The target is a flavin reductase from Actinoplanes, or possibly one domain of it. Its binding site is a mostly helical surface, and the binder is an antibody Fv.

Target sequence: MTDPLAAGAAHQPDPATYACLACTLPWPCTPARDYLVASTPDRVQLAMRMWDELEKVAGLDGQHPADLFDRFLRWMR

Starting Fv: VH: QVQLVQSGAEVKKPGSSVKVSCKASGYTSDSYYISWVRQAPGQGLEWIGGIRTGTDKTNYNAKFQGRVTITVDKSTTTAYMELSSLRSEDTAVYFCARAFLIGNILYMPVWGQGTTVTVSS VL: DIQMTQSPSSLSASVGDRVTITCKASQSISSYLAWYQQKPGKAPKFLIYAADILFSGVPDRFSGSGSGTDFTLTISSLQPEDFATYFCQQANTLPTTFGQGTKLEIK

The two are predicted to dock like this:
Amino acid sequence: MTDPLAAGAAHQPDPATYACLACTLPWPCTPARDYLVASTPDRVQLAMRMWDELEKVAGLDGQHPADLFDRFLRWMR
Amino acid sequence: QVQLVQSGAEVKKPGSSVKVSCKASGYTSDSYYISWVRQAPGQGLEWIGGIRTGTDKTNYNAKFQGRVTITVDKSTTTAYMELSSLRSEDTAVYFCARAFLIGNILYMPVWGQGTTVTVSS
Amino acid sequence: DIQMTQSPSSLSASVGDRVTITCKASQSISSYLAWYQQKPGKAPKFLIYAADILFSGVPDRFSGSGSGTDFTLTISSLQPEDFATYFCQQANTLPTTFGQGTKLEIK
């Protein structure tokens, strides 16, 4: 029952590009999302972390806020 | 876990100043935005301004016309809002909020408990 | 500044009812709209952002929709704990501004 913790642990963001270090898809990828849910029992805390991560990516070139909300926030249901 | 705890109620005379504190506790990042909002009795919500703790950059609602100063003490993780030249219409509950600000997009997911400020003779 | 107008100003409904509250912006705010719930003597509680994204821990009976100038908050089956005042907030432009509120009373 801890498979999301094991499967997702390597799926961390590259700090320069925010691509996943394990699968190269835009982070948070599906395994990363599962890991984040499993490792962050407080949902408000997870939400606040995702907003902080969104803010880091918003500092990179070529980002639109609507795309970032979909990528970082919409999946947390 | 994440909490914002504000200072206690204040009773002030017109023409004086008030300084409300907002202490962050629990898990917080190194840089975040603290927003201030007030609510007069029986009224809606009015945004006052805010500060980004990492850069000390402030944004103010022009309606407060140089009467407000927002600061942060990083060593105590405490934000302050000082409102000067108080008038009776400044009577309100003053809230701080841990906000999310990208460019001009502002959301306020976590709020302090509020501080009642009463301005009367 | 962008003005936000809510309708209705107050509303009485029964447990189990579907409730709809609307919010209109004086100019386009894209989808940068939030909804808050406030109970007497309490701080506002963040419900919905980006027009339709539920904040963590908000029950699925709450939903939001809209873009541009016209936005809607829906409670699909009203519960006793939903008795509160609801505010919309335009998050598009500083200064951020709020609707005047909709008081929801349980009949």

Residues are numbered sequentially along each chain, without an antibody numbering scheme. All structures and outcomes here are computed predictions, and none comes from an experiment.

The site mixes hydrophobic residues, including Val44, Met48, Trp51, Leu54 and Phe69, with charged ones. In the starting model, the antibody's CDR-H3 loop covers much of the hydrophobic surface, while CDR-L2 and the nearby framework meet the target's Arg43, Arg74 and Arg77. Each step is compared with the parent sequence, meaning the best design so far.

The first step sets heavy-chain Leu101 to Tyr and Tyr107 to Leu against the parent sequence: a tie in predicted binding. Leu101 only grazes the target's Glu55, whereas Tyr101 makes a backbone hydrogen bond to it. Leu107 rests against the target's Trp51 and Phe69 as the tyrosine did, suggesting that this contact does not need a ring. Heavy-chain Tyr27 loses touch with the target's Gln45, and neither replacement is kept.

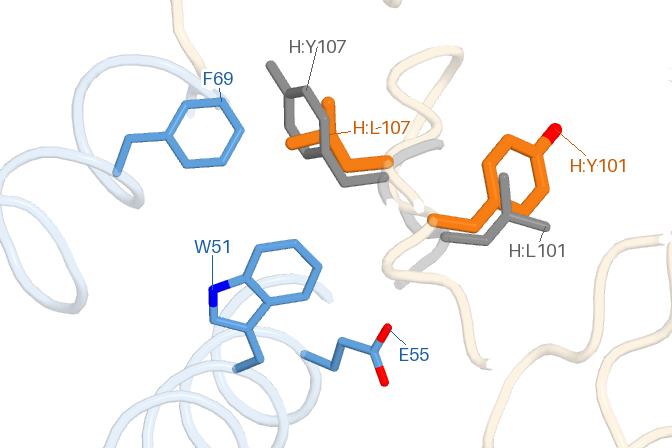
Heavy-chain Tyr107 to Leu and Leu101 to Tyr, with old side chains in gray, new ones in orange, and the target's Trp51, Glu55 and Phe69 in blue. The close-ups each come from a single predicted structure, whose polar contacts are dashed; only those that persist from model to model count as bonds in the text.

Between the parent sequence and a variant with heavy-chain Arg98 to Gly and Tyr107 to Trp, the better predicted binder is the parent. There, Arg98 lies against the target's Met48 and forms a salt bridge with Asp52. The variant cannot be placed reliably, so its contacts are unknown. Glycine may loosen the base of CDR-H3, or tryptophan may crowd the target's Trp51 and Phe69.

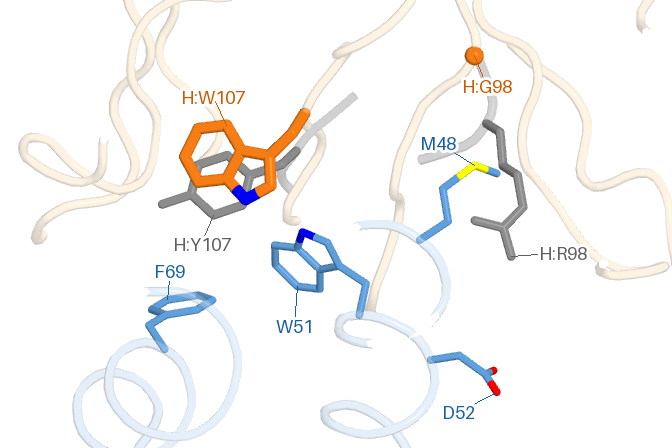
Heavy-chain Tyr107 to Trp and Arg98 to Gly, with the target's Met48, Trp51, Asp52 and Phe69.

The short version for heavy-chain Ser29 to Thr with light-chain Leu54 to Phe: no expected change in binding. Threonine's extra methyl group accompanies fuller contact with the target's Asp52, and phenylalanine takes over leucine's contact with the target's Arg77. Meanwhile, light-chain Ser56 loses its hydrogen bond to the backbone of the target's Arg43. These small changes may cancel, and the parent stays.

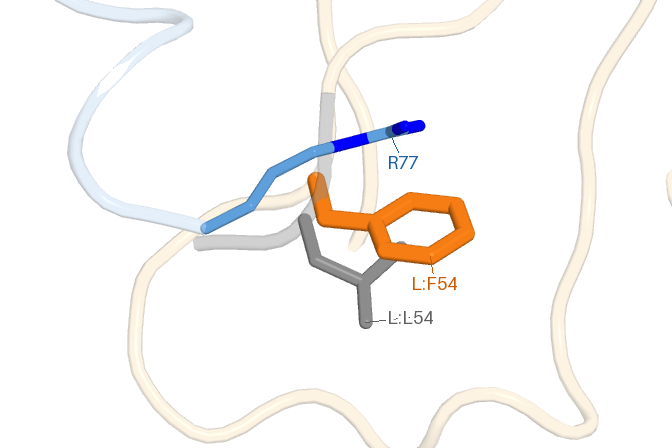
Light-chain Leu54 to Phe beside the target's Arg77.

I'd call heavy-chain Gly103 to Phe with Pro109 to Leu neutral for predicted binding. Where glycine has no steady contact, Phe103 reaches from CDR-H3 to the target's Ala58, Gln63 and Pro65. Leu109 keeps proline's contacts with the target's Met48 and Trp51, while light-chain Ser56 stops packing against the target's Arg43. Touching new surface is evidently not always enough, and the pair is dropped.

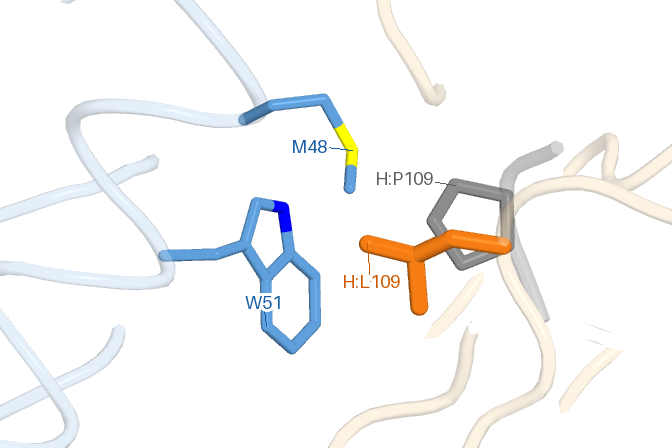
Heavy-chain Pro109 to Leu beside the target's Met48 and Trp51.

Light-chain Asp52 to Tyr and Phe55 to Tyr versus the parent sequence: predicted advantage to the parent. In its CDR-L2, Asp52 forms a salt bridge with the target's Arg74, and Phe55 covers the target's Val44 and Ala47. The variant has no dependable modelled position. Removing the charge could be costly, as could bringing a hydroxyl to a nonpolar patch, but this step cannot separate the two.

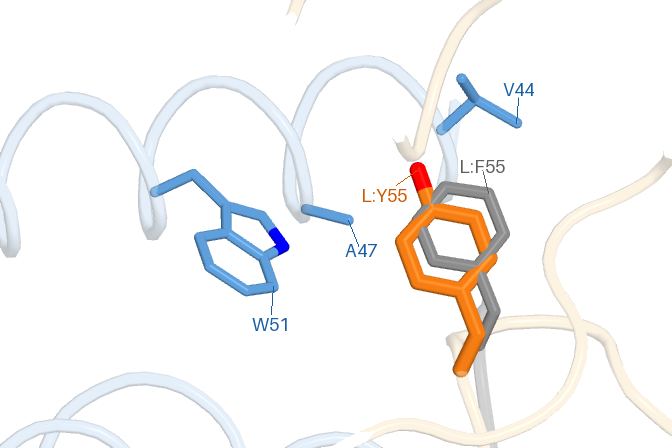
Light-chain Phe55 to Tyr, with the target's Val44, Ala47 and Trp51.

Of the parent sequence and a variant carrying heavy-chain Ile102 to Asp and light-chain Leu54 to Gln, the parent is expected to bind better. Ile102 sits against the target's Leu54, Glu55 and Ala58, and the light-chain leucine leans on the target's Arg77. How the variant docks is uncertain. Aspartate plausibly suits this spot poorly, since it puts a negative charge beside both hydrophobic residues and a glutamate, though the glutamine may contribute.

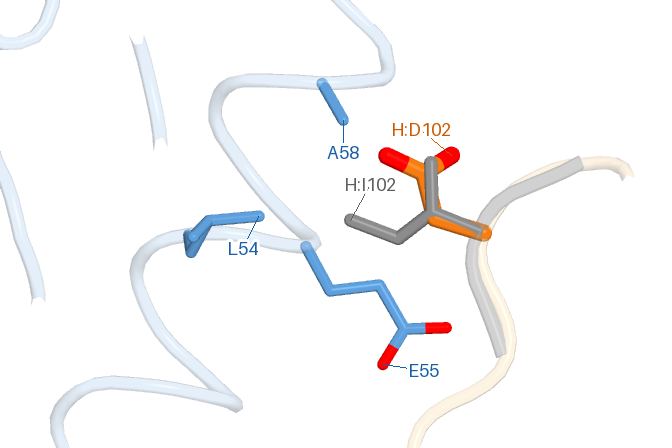
Heavy-chain Ile102 to Asp, laid onto the earlier design's pose, with the target's Leu54, Glu55 and Ala58.

In brief, for heavy-chain Thr53 to Val with Ile102 to Met: better predicted binding. Position 53, in CDR-H2, has no steady target contact before or after. Met102 keeps isoleucine's contacts with the target's Leu54 and Ala58, leaves Glu55, and reaches Pro65 and Phe69. Its longer, flexible side chain may fit this hydrophobic patch better, although an indirect effect of Val53 is possible.

Heavy-chain Tyr27 loses contact with the target's Gln45, as does light-chain Leu54 with the target's Arg77. Both replacements are carried into the new parent sequence.

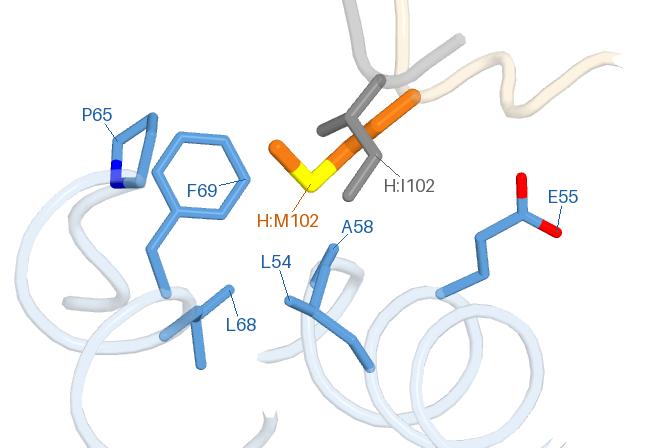
Heavy-chain Ile102 to Met among the target's Leu54, Glu55, Ala58, Pro65, Leu68 and Phe69.

I'd call heavy-chain Leu101 to His with light-chain Ser56 to Thr a winner for predicted binding, by a wide margin. His101 trades leucine's glancing contact with the target's Glu55 for a backbone hydrogen bond to Trp51. Thr56 retains serine's packing against the target's Arg43, adds Val44, and hydrogen-bonds to the backbone of Arg77. Threonine offers a methyl group as well as a hydroxyl, which seems to suit this mixed surface.

The surroundings shift too. Heavy-chain Val2, Tyr27 and Phe100 pick up the target's Val44, Gln45 and Ala47, respectively. Heavy-chain Arg98 gives up its salt bridge, and Met102 leaves the target's Pro65 and Phe69. This step alone cannot divide the credit, and both replacements join the parent sequence.

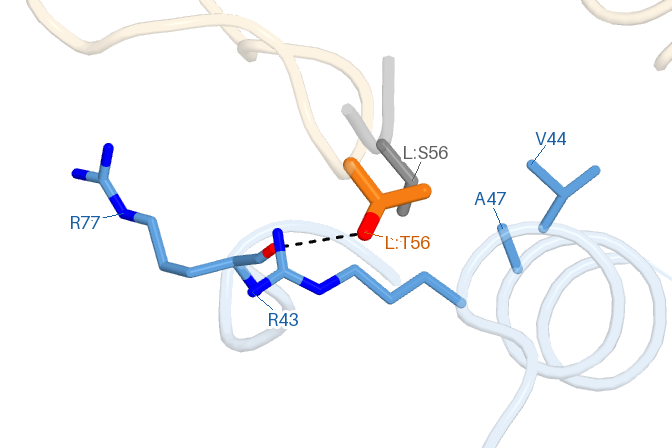
Light-chain Ser56 to Thr, with the target's Arg43, Val44, Ala47 and Arg77.

Heavy-chain His101 to Ser and light-chain Thr56 to Ser versus the parent sequence: a large predicted advantage to the parent. Ser101 preserves the backbone hydrogen bond to the target's Trp51. Ser56 still touches the target's Arg43 but loses Val44 and the bond to Arg77. That points toward threonine mattering, although histidine's side chain may also count. Packing regained by heavy-chain Met102 and Tyr107 does not compensate.

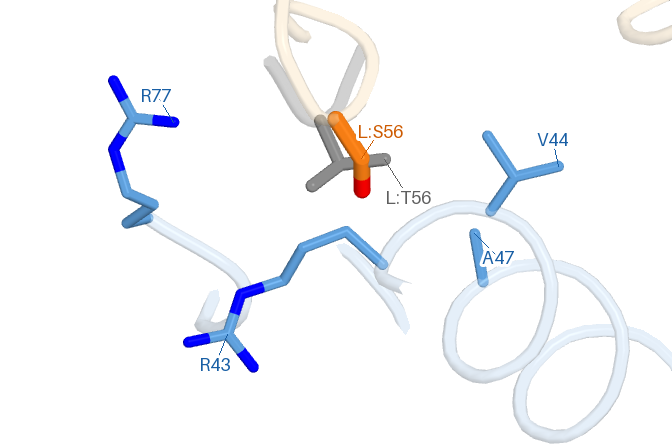
Light-chain Thr56 to Ser, with the target's Arg43, Val44, Ala47 and Arg77.

Between the parent sequence and a variant with heavy-chain Arg98 to Phe and light-chain Ile53 to Gln, the better modelled binder is the parent, by far. Phe98 meets the target's Met48 just as arginine does. Ile53 spans the target's Phe69 and Arg74, but the polar Gln53 keeps only Arg74, perhaps being a poorer partner for a hydrophobic ring. The cost may also be distributed: heavy-chain Tyr27 loses the target's Gln45 and Arg49, and heavy-chain His101 loses its backbone bond.

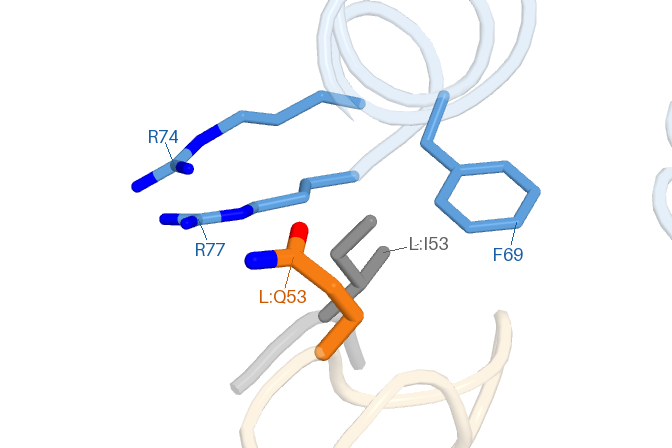
Light-chain Ile53 to Gln, with the target's Phe69, Arg74 and Arg77.

The short version for heavy-chain Gly26 to Arg with light-chain Thr56 to Glu: much weaker predicted binding. Either residue at position 26 only brushes the target's Gln45. Glu56 forms salt bridges with the target's Arg43 and Arg77, but lacks threonine's Val44 contact and backbone hydrogen bond. Heavy-chain Tyr27, next to the new arginine, also stops packing against the target's Gln45, Met48 and Arg49. Charged groups pay to shed water, so the new salt bridges may not repay the lost fit.

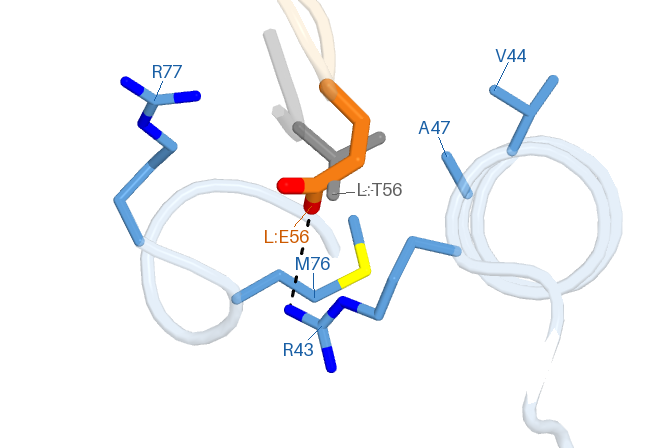
Light-chain Thr56 to Glu, with the target's Arg43, Val44, Ala47, Met76 and Arg77.

I'd call light-chain Tyr49 to Ile with Leu54 to Tyr a loser for predicted binding. The framework residue Tyr49 rests on the target's Leu73, while the shorter isoleucine hardly reaches Leu73 or Trp51. Tyr54 makes fuller contact with the target's Arg77 than leucine does, and neighbouring CDR-L2 residues gain contacts too. However, heavy-chain Phe100 loses the target's Ala47 and heavy-chain His101 loses its backbone bond, so the losses may outweigh those additions.

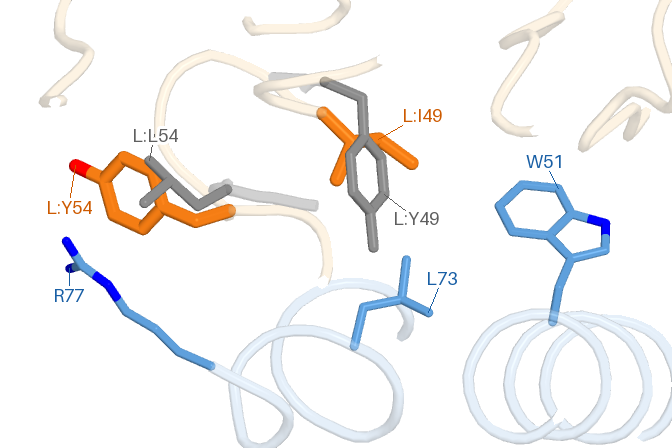
Light-chain Tyr49 to Ile and Leu54 to Tyr, with the target's Trp51, Leu73 and Arg77.

Heavy-chain Tyr27 to Ile and Phe100 to Ile versus the parent sequence: the computed advantage goes heavily to the parent. Tyr27, in CDR-H1, lies along the target's Gln45, Met48 and Arg49 and hydrogen-bonds to Asp52. Ile27 makes no lasting contact. Ile100 holds on to the target's Met48 and Trp51 but loses Ala47. The rings probably offer a reach along this helix that isoleucine lacks, though their separate contributions are unknown.

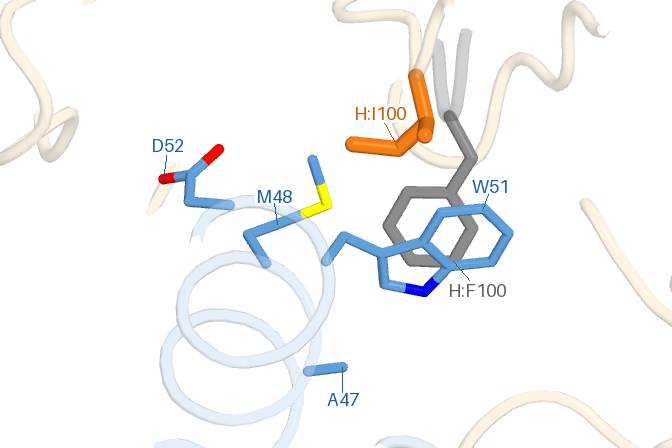
Heavy-chain Phe100 to Ile, with the target's Ala47, Met48, Trp51 and Asp52.

Of the parent sequence and a variant with heavy-chain Ala99 to Ser and light-chain Thr56 to Ser, the parent is predicted to bind far better. Neither residue at position 99 steadily touches the target. Ser56 hydrogen-bonds to the backbone of the target's Arg43, but again lacks the Val44 and Arg77 contacts. Heavy-chain Val2, Phe100 and His101 lose contacts as well. The repeat strengthens the case for threonine, although Ser99 could be disturbing CDR-H3.

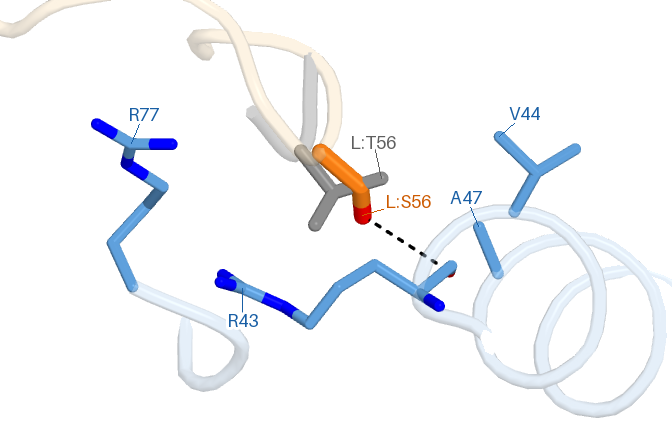
Light-chain Thr56 to Ser beside the target's Arg43, Val44, Ala47 and Arg77.

In brief, for heavy-chain Ser29 to Leu with Arg52 to Asn: far worse expected binding. In the parent, Ser29 skims the target's Asp52, and Arg52 in CDR-H2 forms a salt bridge with the target's Glu55. The variant yields no trustworthy arrangement to inspect. Short, neutral asparagine cannot supply that charge pair, and leucine may fit poorly beside an aspartate, so either could be responsible.

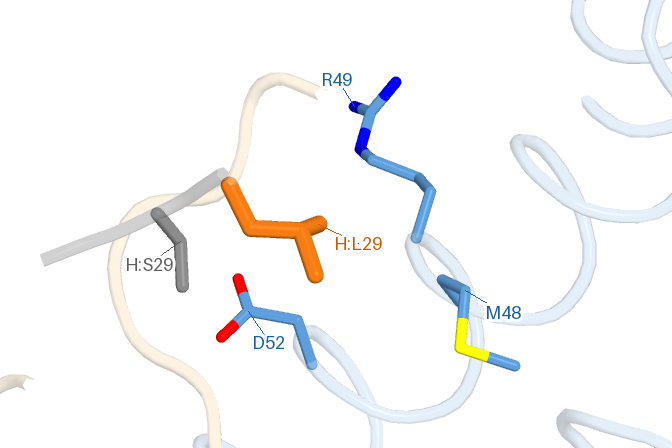
Heavy-chain Ser29 to Leu, with the target's Met48, Arg49 and Asp52.

The best design overall combines heavy-chain Thr53 to Val, Leu101 to His and Ile102 to Met with light-chain Ser56 to Thr. It is predicted to bind far better than the starting Fv, and its interface is modelled with confidence.

Final Fv: VH: QVQLVQSGAEVKKPGSSVKVSCKASGYTSDSYYISWVRQAPGQGLEWIGGIRVGTDKTNYNAKFQGRVTITVDKSTTTAYMELSSLRSEDTAVYFCARAFHMGNILYMPVWGQGTTVTVSS VL: DIQMTQSPSSLSASVGDRVTITCKASQSISSYLAWYQQKPGKAPKFLIYAADILFTGVPDRFSGSGSGTDFTLTISSLQPEDFATYFCQQANTLPTTFGQGTKLEIK

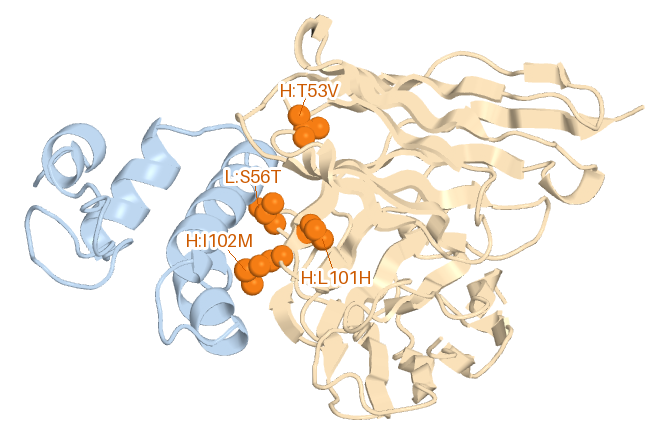
The whole final complex, with the target in pale blue, the binder in pale orange, and side chains that differ from the start as orange spheres.

So what does this target want? Because the replacements come in pairs, preferences at single positions remain inferences. On the heavy chain, the predictions favor aromatic residues at 27 and 100 around the target's Met48, histidine at 101 with its backbone bond to the target's Trp51, and a flexible hydrophobic residue at 102 against the target's Leu54 and Ala58. On the light chain, they favor threonine at 56, along with Tyr49, Ile53 and Phe55 to cover nonpolar surface. The favored design also keeps salt bridges from heavy-chain Arg52 to the target's Glu55, and from light-chain Asp52 and Asp60 to the target's Arg74 and Arg77.

The predictions argue against shrinking those aromatic residues, putting polar groups on the hydrophobic patches, and swapping light-chain Thr56 for serine or glutamate. Heavy-chain Arg98 seems worth keeping, yet its salt bridge is absent from the best design and returns in several with much weaker predicted binding. Here an added contact or charge pair appears to be worth little if it costs the close fit around it.